The target is a DNA-binding helix-turn-helix protein from Providencia, possibly a single domain of it. The site spans several helices and loops, mixing hydrophobic side chains with lysines and an arginine.

Target sequence: MNNNHTISEIIGHKIKFIRERKKLPLQEVADAVGIDEMQQIRYEKGQSRIPIDKLKQYADYFGINMVTFFIFTEVEKKKIREHVKKTEKFIS

Starting minibinder, 76 residues: MNEEELSEAELRAQFADAADFLVELFGPREVKEIIDEFIRETADDAEERRLLKLMKEILEKIIAEIEAEEEEEEEQ

Predicted structure:
């Protein structure tokens, strides 16, 4: 509910889920959207805000609709909740 | 390849589930603002806009339910 994570951060995790499901290497995805591998890692870990025009490039590359970035499977939700819980460990 | 796209009904169910999850994490105002920004940034892609507007429609229903509950409690 009340946490410090942004929605852009969660979308970064979705990009990682999609890349892994498609079994694509980081460098290949980074090249497709015109960034280096380190920036790709930052986006996927939620360490940098992802501009919307970049999200459109990811969607085009993956062959998905942009709305997919907001849709999570139960497995993906579990991973996101574990991530959020880990960062709130001291409070709970 | 025998992969099929989700039906309209399945998409609506997924959007409702997604909206609930996002509102739980971030609150309705933040999610609404981001969806509006995505819609503005995809003005020249009709399919993307259609799906984002559907997500917005569902999100707005969830927000209205939350606000209505708050008003009823204040009146009682």
């Amino acid at each position: 509910m009340n946490n410090n994570h942004t929605i852009s951060e969660i979308i970064g995790h979705k990009i990682k889920f999609i890349r892994e499901r498609k079994k694509l290497p980081l460098q290949e995805v980074a090249d497709a959207v015109g960034i280096d591998e380190m920036q790709q890692i930052r986006y996927e870990k939620g360490q940098s805000r992802i501009p919307i025009d970049k999200l459109k490039q990811y969607a085009d590359y993956f062959g998905i609709n942009m709305v997919t970035f907001f849709i999570f499977t139960e497995v993906e939700k579990k991973k996101i909740r574990e991530h959020v819980k880990k960062t709130e460990k001291f409070i709970s | 390849m025998n992969e099929e796209e989700l039906s309209e009904a399945e998409l609506r169910a997924q959007f409702a589930d997604a909206a609930d999850f996002l509102v739980e994490l971030f609150g309705p105002r933040e999610v609404k603002e981001i969806i509006d920004e995505f819609i503005r940034e995809t003005a020249d892609d009709a399919e993307e806009r259609r799906l984002l507007k559907l997500m917005k429609e569902i999100l707005e229903k969830i927000i209205a339910e939350i606000e209505a509950e708050e008003e009823e409690e204040e009146e009682q």

All structures and binding changes here were computed, not measured.

## Design 1: E48->D

With E48->D in the starting binder, predicted binding went up. In binder helix 3, the glutamate had formed a salt bridge with target K56 and a hydrogen bond to the backbone of target M66. Aspartate kept both but stopped packing against target N65, while binder D45 gained packing on K56. The shorter acid may have held the same partners with less flexibility. This became the baseline.

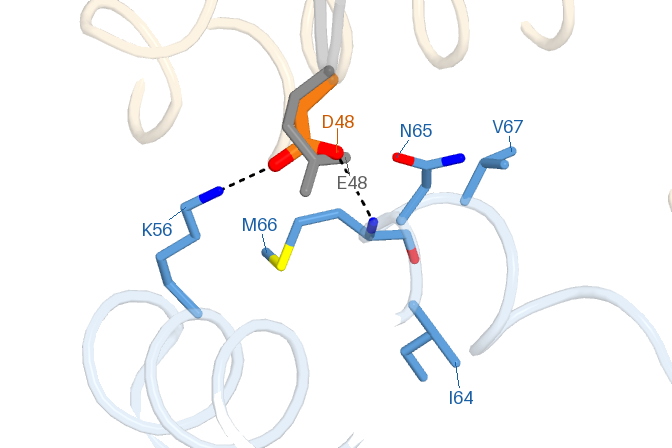
E48->D near target K56, N65 and M66, with the old side chain gray, the new one orange and target residues blue. The close-ups each come from a single predicted structure, whose polar contacts are dashed; the text goes by what most predictions agree on, which may be fewer bonds.

## Design 2: L22->V

Following L22->V, the binder was predicted to bind less tightly than the baseline. Leucine in binder helix 1 had rested against target F70, whereas valine only grazed target F70 and F72. It was probably too short to fill that space, so leucine stayed.

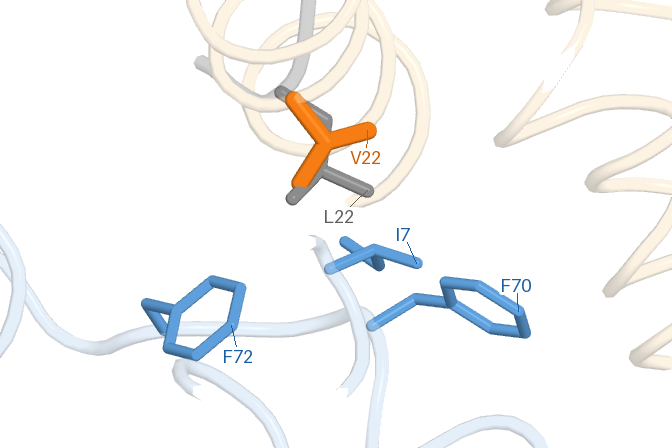
L22->V with target I7, F70 and F72.

## Design 3: A18->L

A18->L seemed to hurt predicted binding badly. Alanine in binder helix 1 had sat against target I71. Leucine met target F70 and F72 instead, and the binder shifted. Binder E24 gained packing on target R81, but binder F15, L22 and F26 lost theirs on target I71, F70 and I7, respectively. I suspect there was too little room for leucine. Alanine stayed.

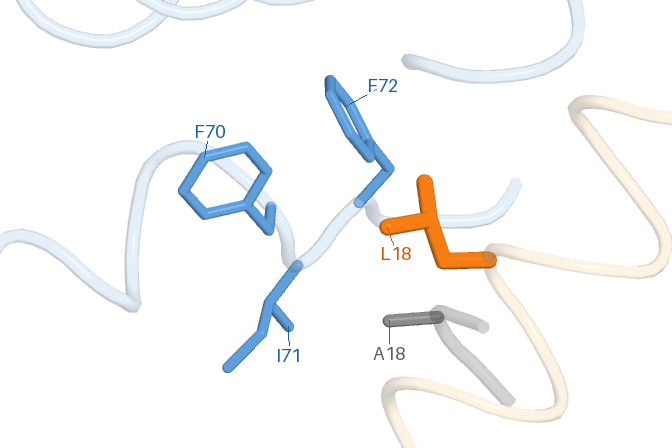
A18->L with target F70, I71 and F72.

## Design 4: E30->R

The way I see it, E30->R was a gain for predicted binding. This helix 2 position had little direct contact: glutamate skimmed target H5, T6 and I7, and arginine skimmed target N3. Elsewhere, binder L25 picked up packing against target I10 and I80, so the benefit may have been indirect. The mutation joined the baseline.

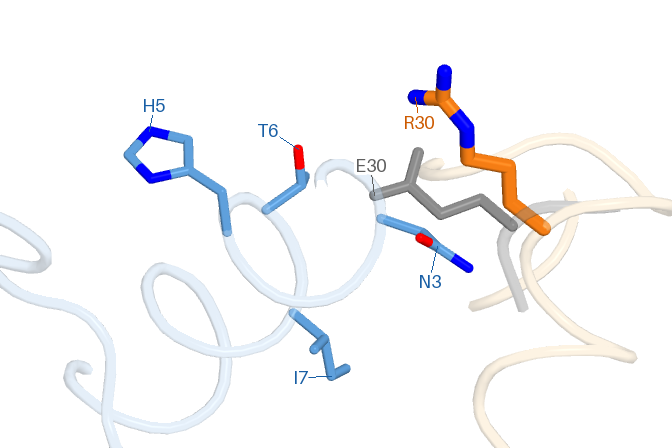
E30->R with target N3, H5, T6 and I7.

## Design 5: L51->H/M55->Y

With L51->H/M55->Y, modelled binding fell sharply. Both helix 3 positions still lay against target V67, histidine replaced leucine's packing on target N65 with a hydrogen bond, and binder F26 gained contact with target H5. More polar rings may have suited the surface around V67 poorly, but this design could not apportion the blame. Neither mutation was kept.

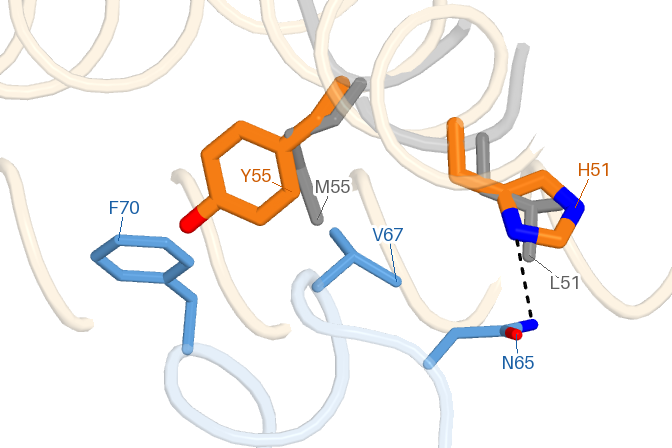
L51->H/M55->Y with target N65, V67 and F70.

## Design 6: E4->N

After E4->N, the binder was expected to bind about as tightly as the baseline. Neither residue at this loop position made lasting contact with the target, which probably explains the indifference. Binder F26 again gained packing on target H5, without evident benefit. The baseline was unchanged.

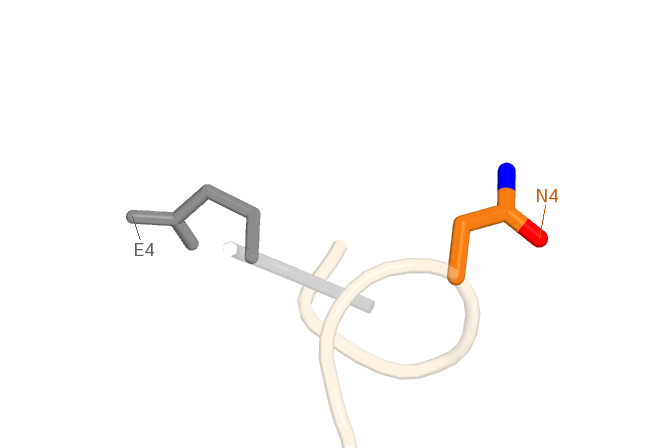
E4->N, with the old binder overlaid on the new pose and no target residue near enough to draw.

## Design 7: E3->V/D17->S

E3->V/D17->S seemed to help predicted binding. Binder E3, in a loop, had lacked a stable partner, while valine packed against target N65 and V67. In helix 1, binder D17 had formed a salt bridge with target K77 but also sat near the negative charge of target E74. Serine hydrogen-bonded to K77 without that repulsion. Binder Q14 lost its packing on target I71. Either the added hydrophobic contact or the charge relief could have been responsible, and both mutations entered the baseline.

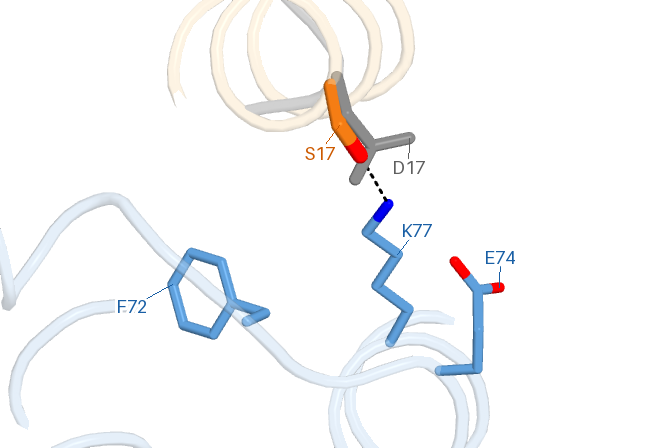
D17->S with target F72, E74 and K77.

## Design 8: M55->Y

I read M55->Y on its own as a loss for predicted binding. Tyrosine kept methionine's contact with target V67 and added packing and a backbone hydrogen bond with target F70. However, binder L25 lost target I10 and I80, and binder F38 lost target I11. Accommodating the ring apparently cost more elsewhere than it earned locally. Methionine stayed.

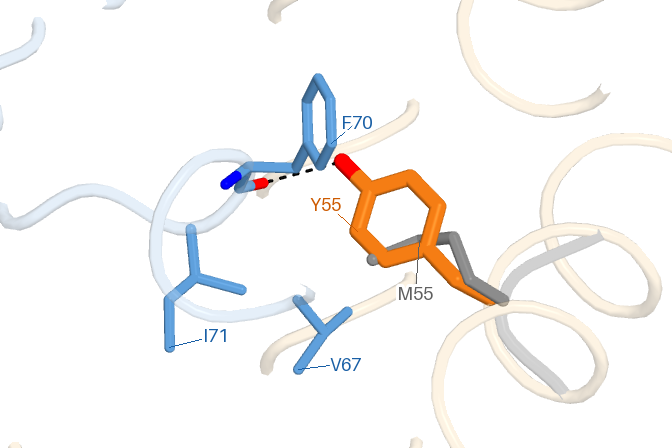
M55->Y with target V67, F70 and I71.

## Design 9: E41->G

With E41->G, computed binding went down. Glutamate in binder helix 2 had leaned on target I52, which glycine hardly reached. Binder R30 gained a hydrogen bond to target N4, but binder L25 lost target I10, and binder D45 approached the like-charged target D60. Lost packing and glycine's poor helix propensity are both plausible causes. The mutation was dropped.

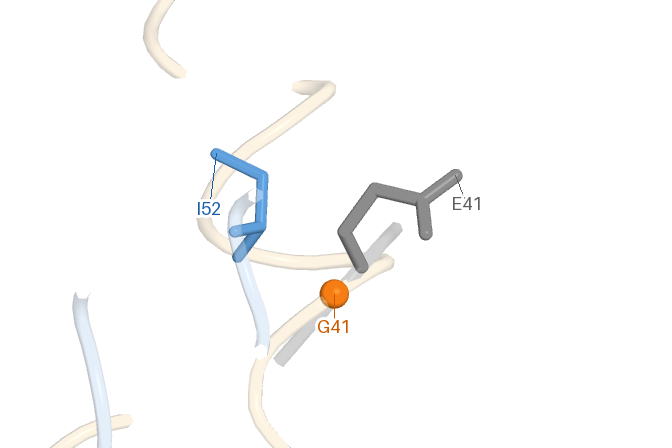
E41->G with target I52.

## Design 10: F21->Y/I34->V

Following F21->Y/I34->V, the binder was predicted to hold the target less tightly. In helix 1, tyrosine retained packing on target F72, K77, I80 and R81 and added a hydrogen bond to the K77 backbone. In helix 2, valine still met target I7 and F70. Binder L25 lost target I10 and I80, which may have mattered, though neither mutation was tested alone. Both were discarded.

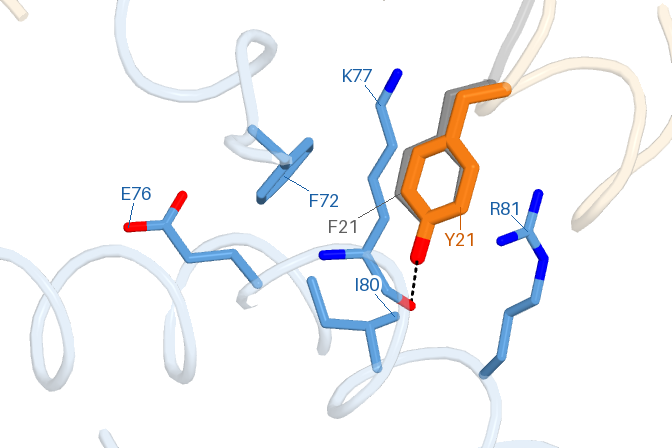
F21->Y with target F72, K77, I80 and R81.

## Design 11: E37->M

E37->M looked neutral for predicted binding. Glutamate and methionine both packed against target I52 from binder helix 2, suggesting that this contact depended on the side chain's carbons more than its charge. The baseline kept glutamate.

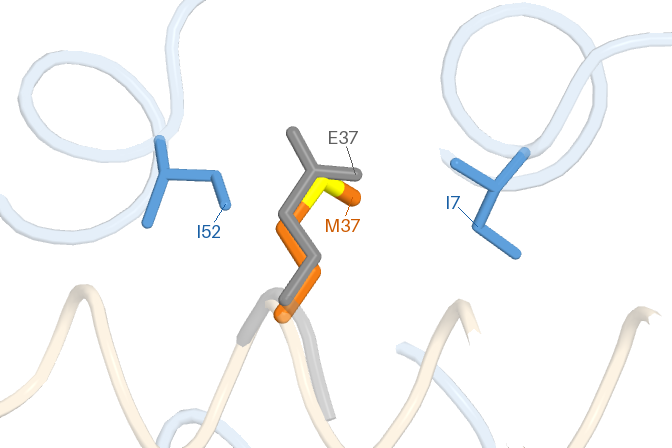
E37->M with target I7 and I52.

## Design 12: R30->H

To my eye, R30->H was a non-event for modelled binding. In the current baseline, arginine hydrogen-bonded to the backbone of target N3, a residue that histidine only brushed. That bond therefore seemed dispensable, and the earlier gain here may have owed more to removing glutamate than to adding arginine. Arginine stayed.

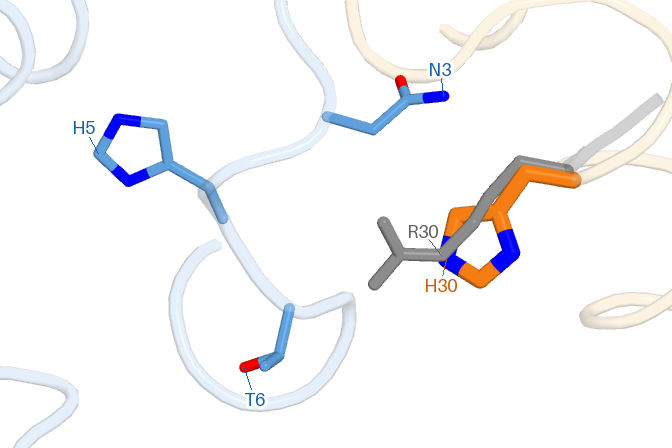
R30->H with target N3, H5 and T6.

## Design 13: F38->V

With F38->V, predicted binding dropped. From binder helix 2, phenylalanine had reached across target I11, I52, L55, M66 and F70. Valine retained only F70, and binder I34 lost its own contact with that ring. The small side chain probably left a hydrophobic pocket underfilled, and it was not kept.

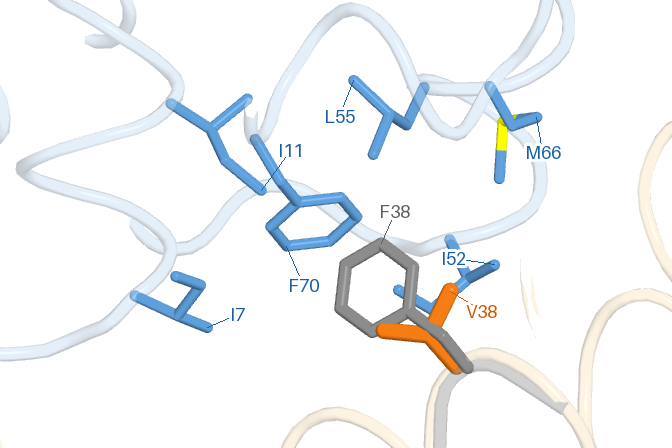
F38->V with target I11, I52, L55, M66 and F70.

## Design 14: A18->E

After A18->E, the binder was predicted to bind far less tightly. Glutamate kept alanine's packing on target I71 and added a hydrogen bond to the target F72 backbone and a salt bridge with target K77. Those contacts do not explain the loss, although binder D45 also came near target D60. Since leucine fared badly too, I would infer a tight space, perhaps with an added cost for burying a charge. Alanine stayed.

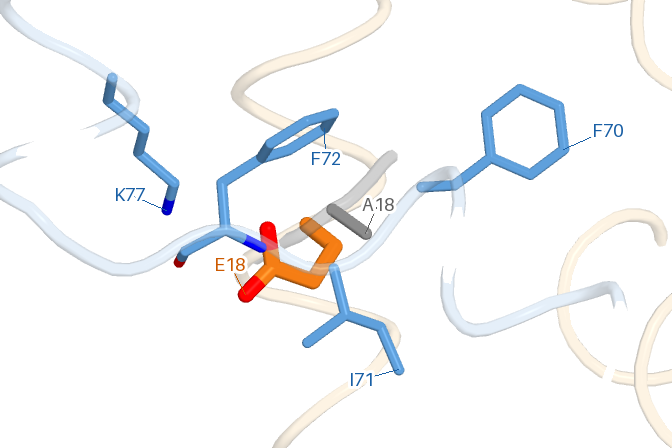
A18->E with target I71, F72 and K77.

## Design 15: E4->K

E4->K seemed binding-neutral in the predictions. Both loop residues only grazed target N65, and a new hydrogen bond from binder D48 to N65 brought no clear advantage. As with asparagine, charge here appeared to matter little. The baseline stood.

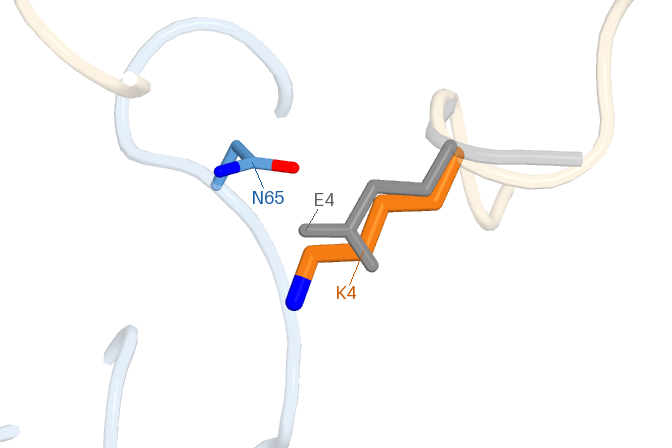
E4->K with target N65.

## Design 16: F26->H

I would call F26->H a loss for predicted binding. Phenylalanine in binder helix 1 had covered target H5, T6, I7 and I10, and histidine kept all but H5. Its smaller, more polar ring was probably a poorer match for the isoleucines. Phenylalanine stayed.

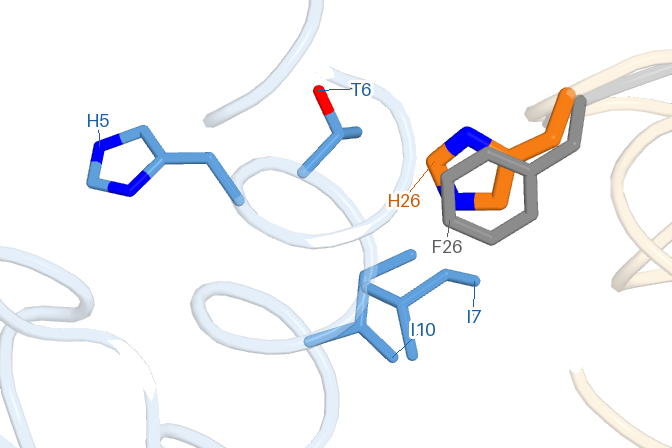
F26->H with target H5, T6, I7 and I10.

## What the predictions favored

Design 7 was best overall, carrying E3->V/D17->S/E30->R/E48->D. Its predicted binding was far better than the starting binder's, and its interface was modelled with confidence.

Final sequence: MNVEELSEAELRAQFASAADFLVELFGPRRVKEIIDEFIRETADDAEDRRLLKLMKEILEKIIAEIEAEEEEEEEQ

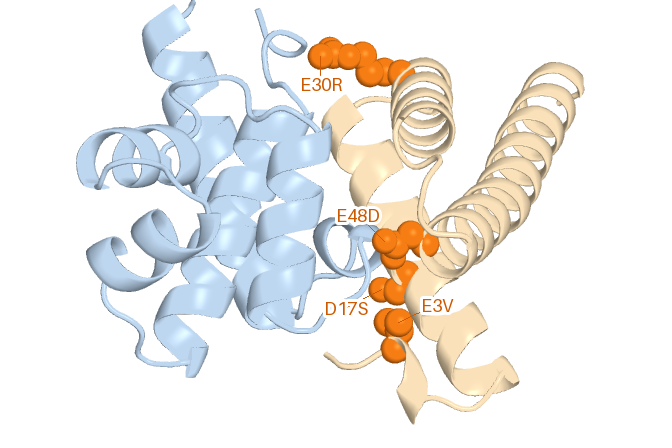
The final complex, with the target pale blue, the binder pale orange and side chains differing from the start as orange spheres.

The predictions favored a well-fitted hydrophobic core: binder F38 among target I11, I52, L55, M66 and F70, binder F26 over target I7 and I10, and binder L22 reaching target F70. Binder F21 and L25 covered target I80, while binder V3, L51 and M55 gathered around target V67. Binder position 18 did best as a small alanine against target I71.

Around that core, they favored a short acid at binder position 48 facing target K56, arginine or histidine over glutamate at binder 30, and a neutral serine at binder 17 near target E74 and K77, tested only alongside binder V3. Binder positions 4 and 37 tolerated what was tried.

On this evidence, I would avoid enlarging binder A18, shrinking L22 or F38, making F26 more polar, or placing tyrosine at 55 or glycine at 41. Extra hydrogen bonds did not rescue predicted binding in designs that lost hydrophobic packing elsewhere.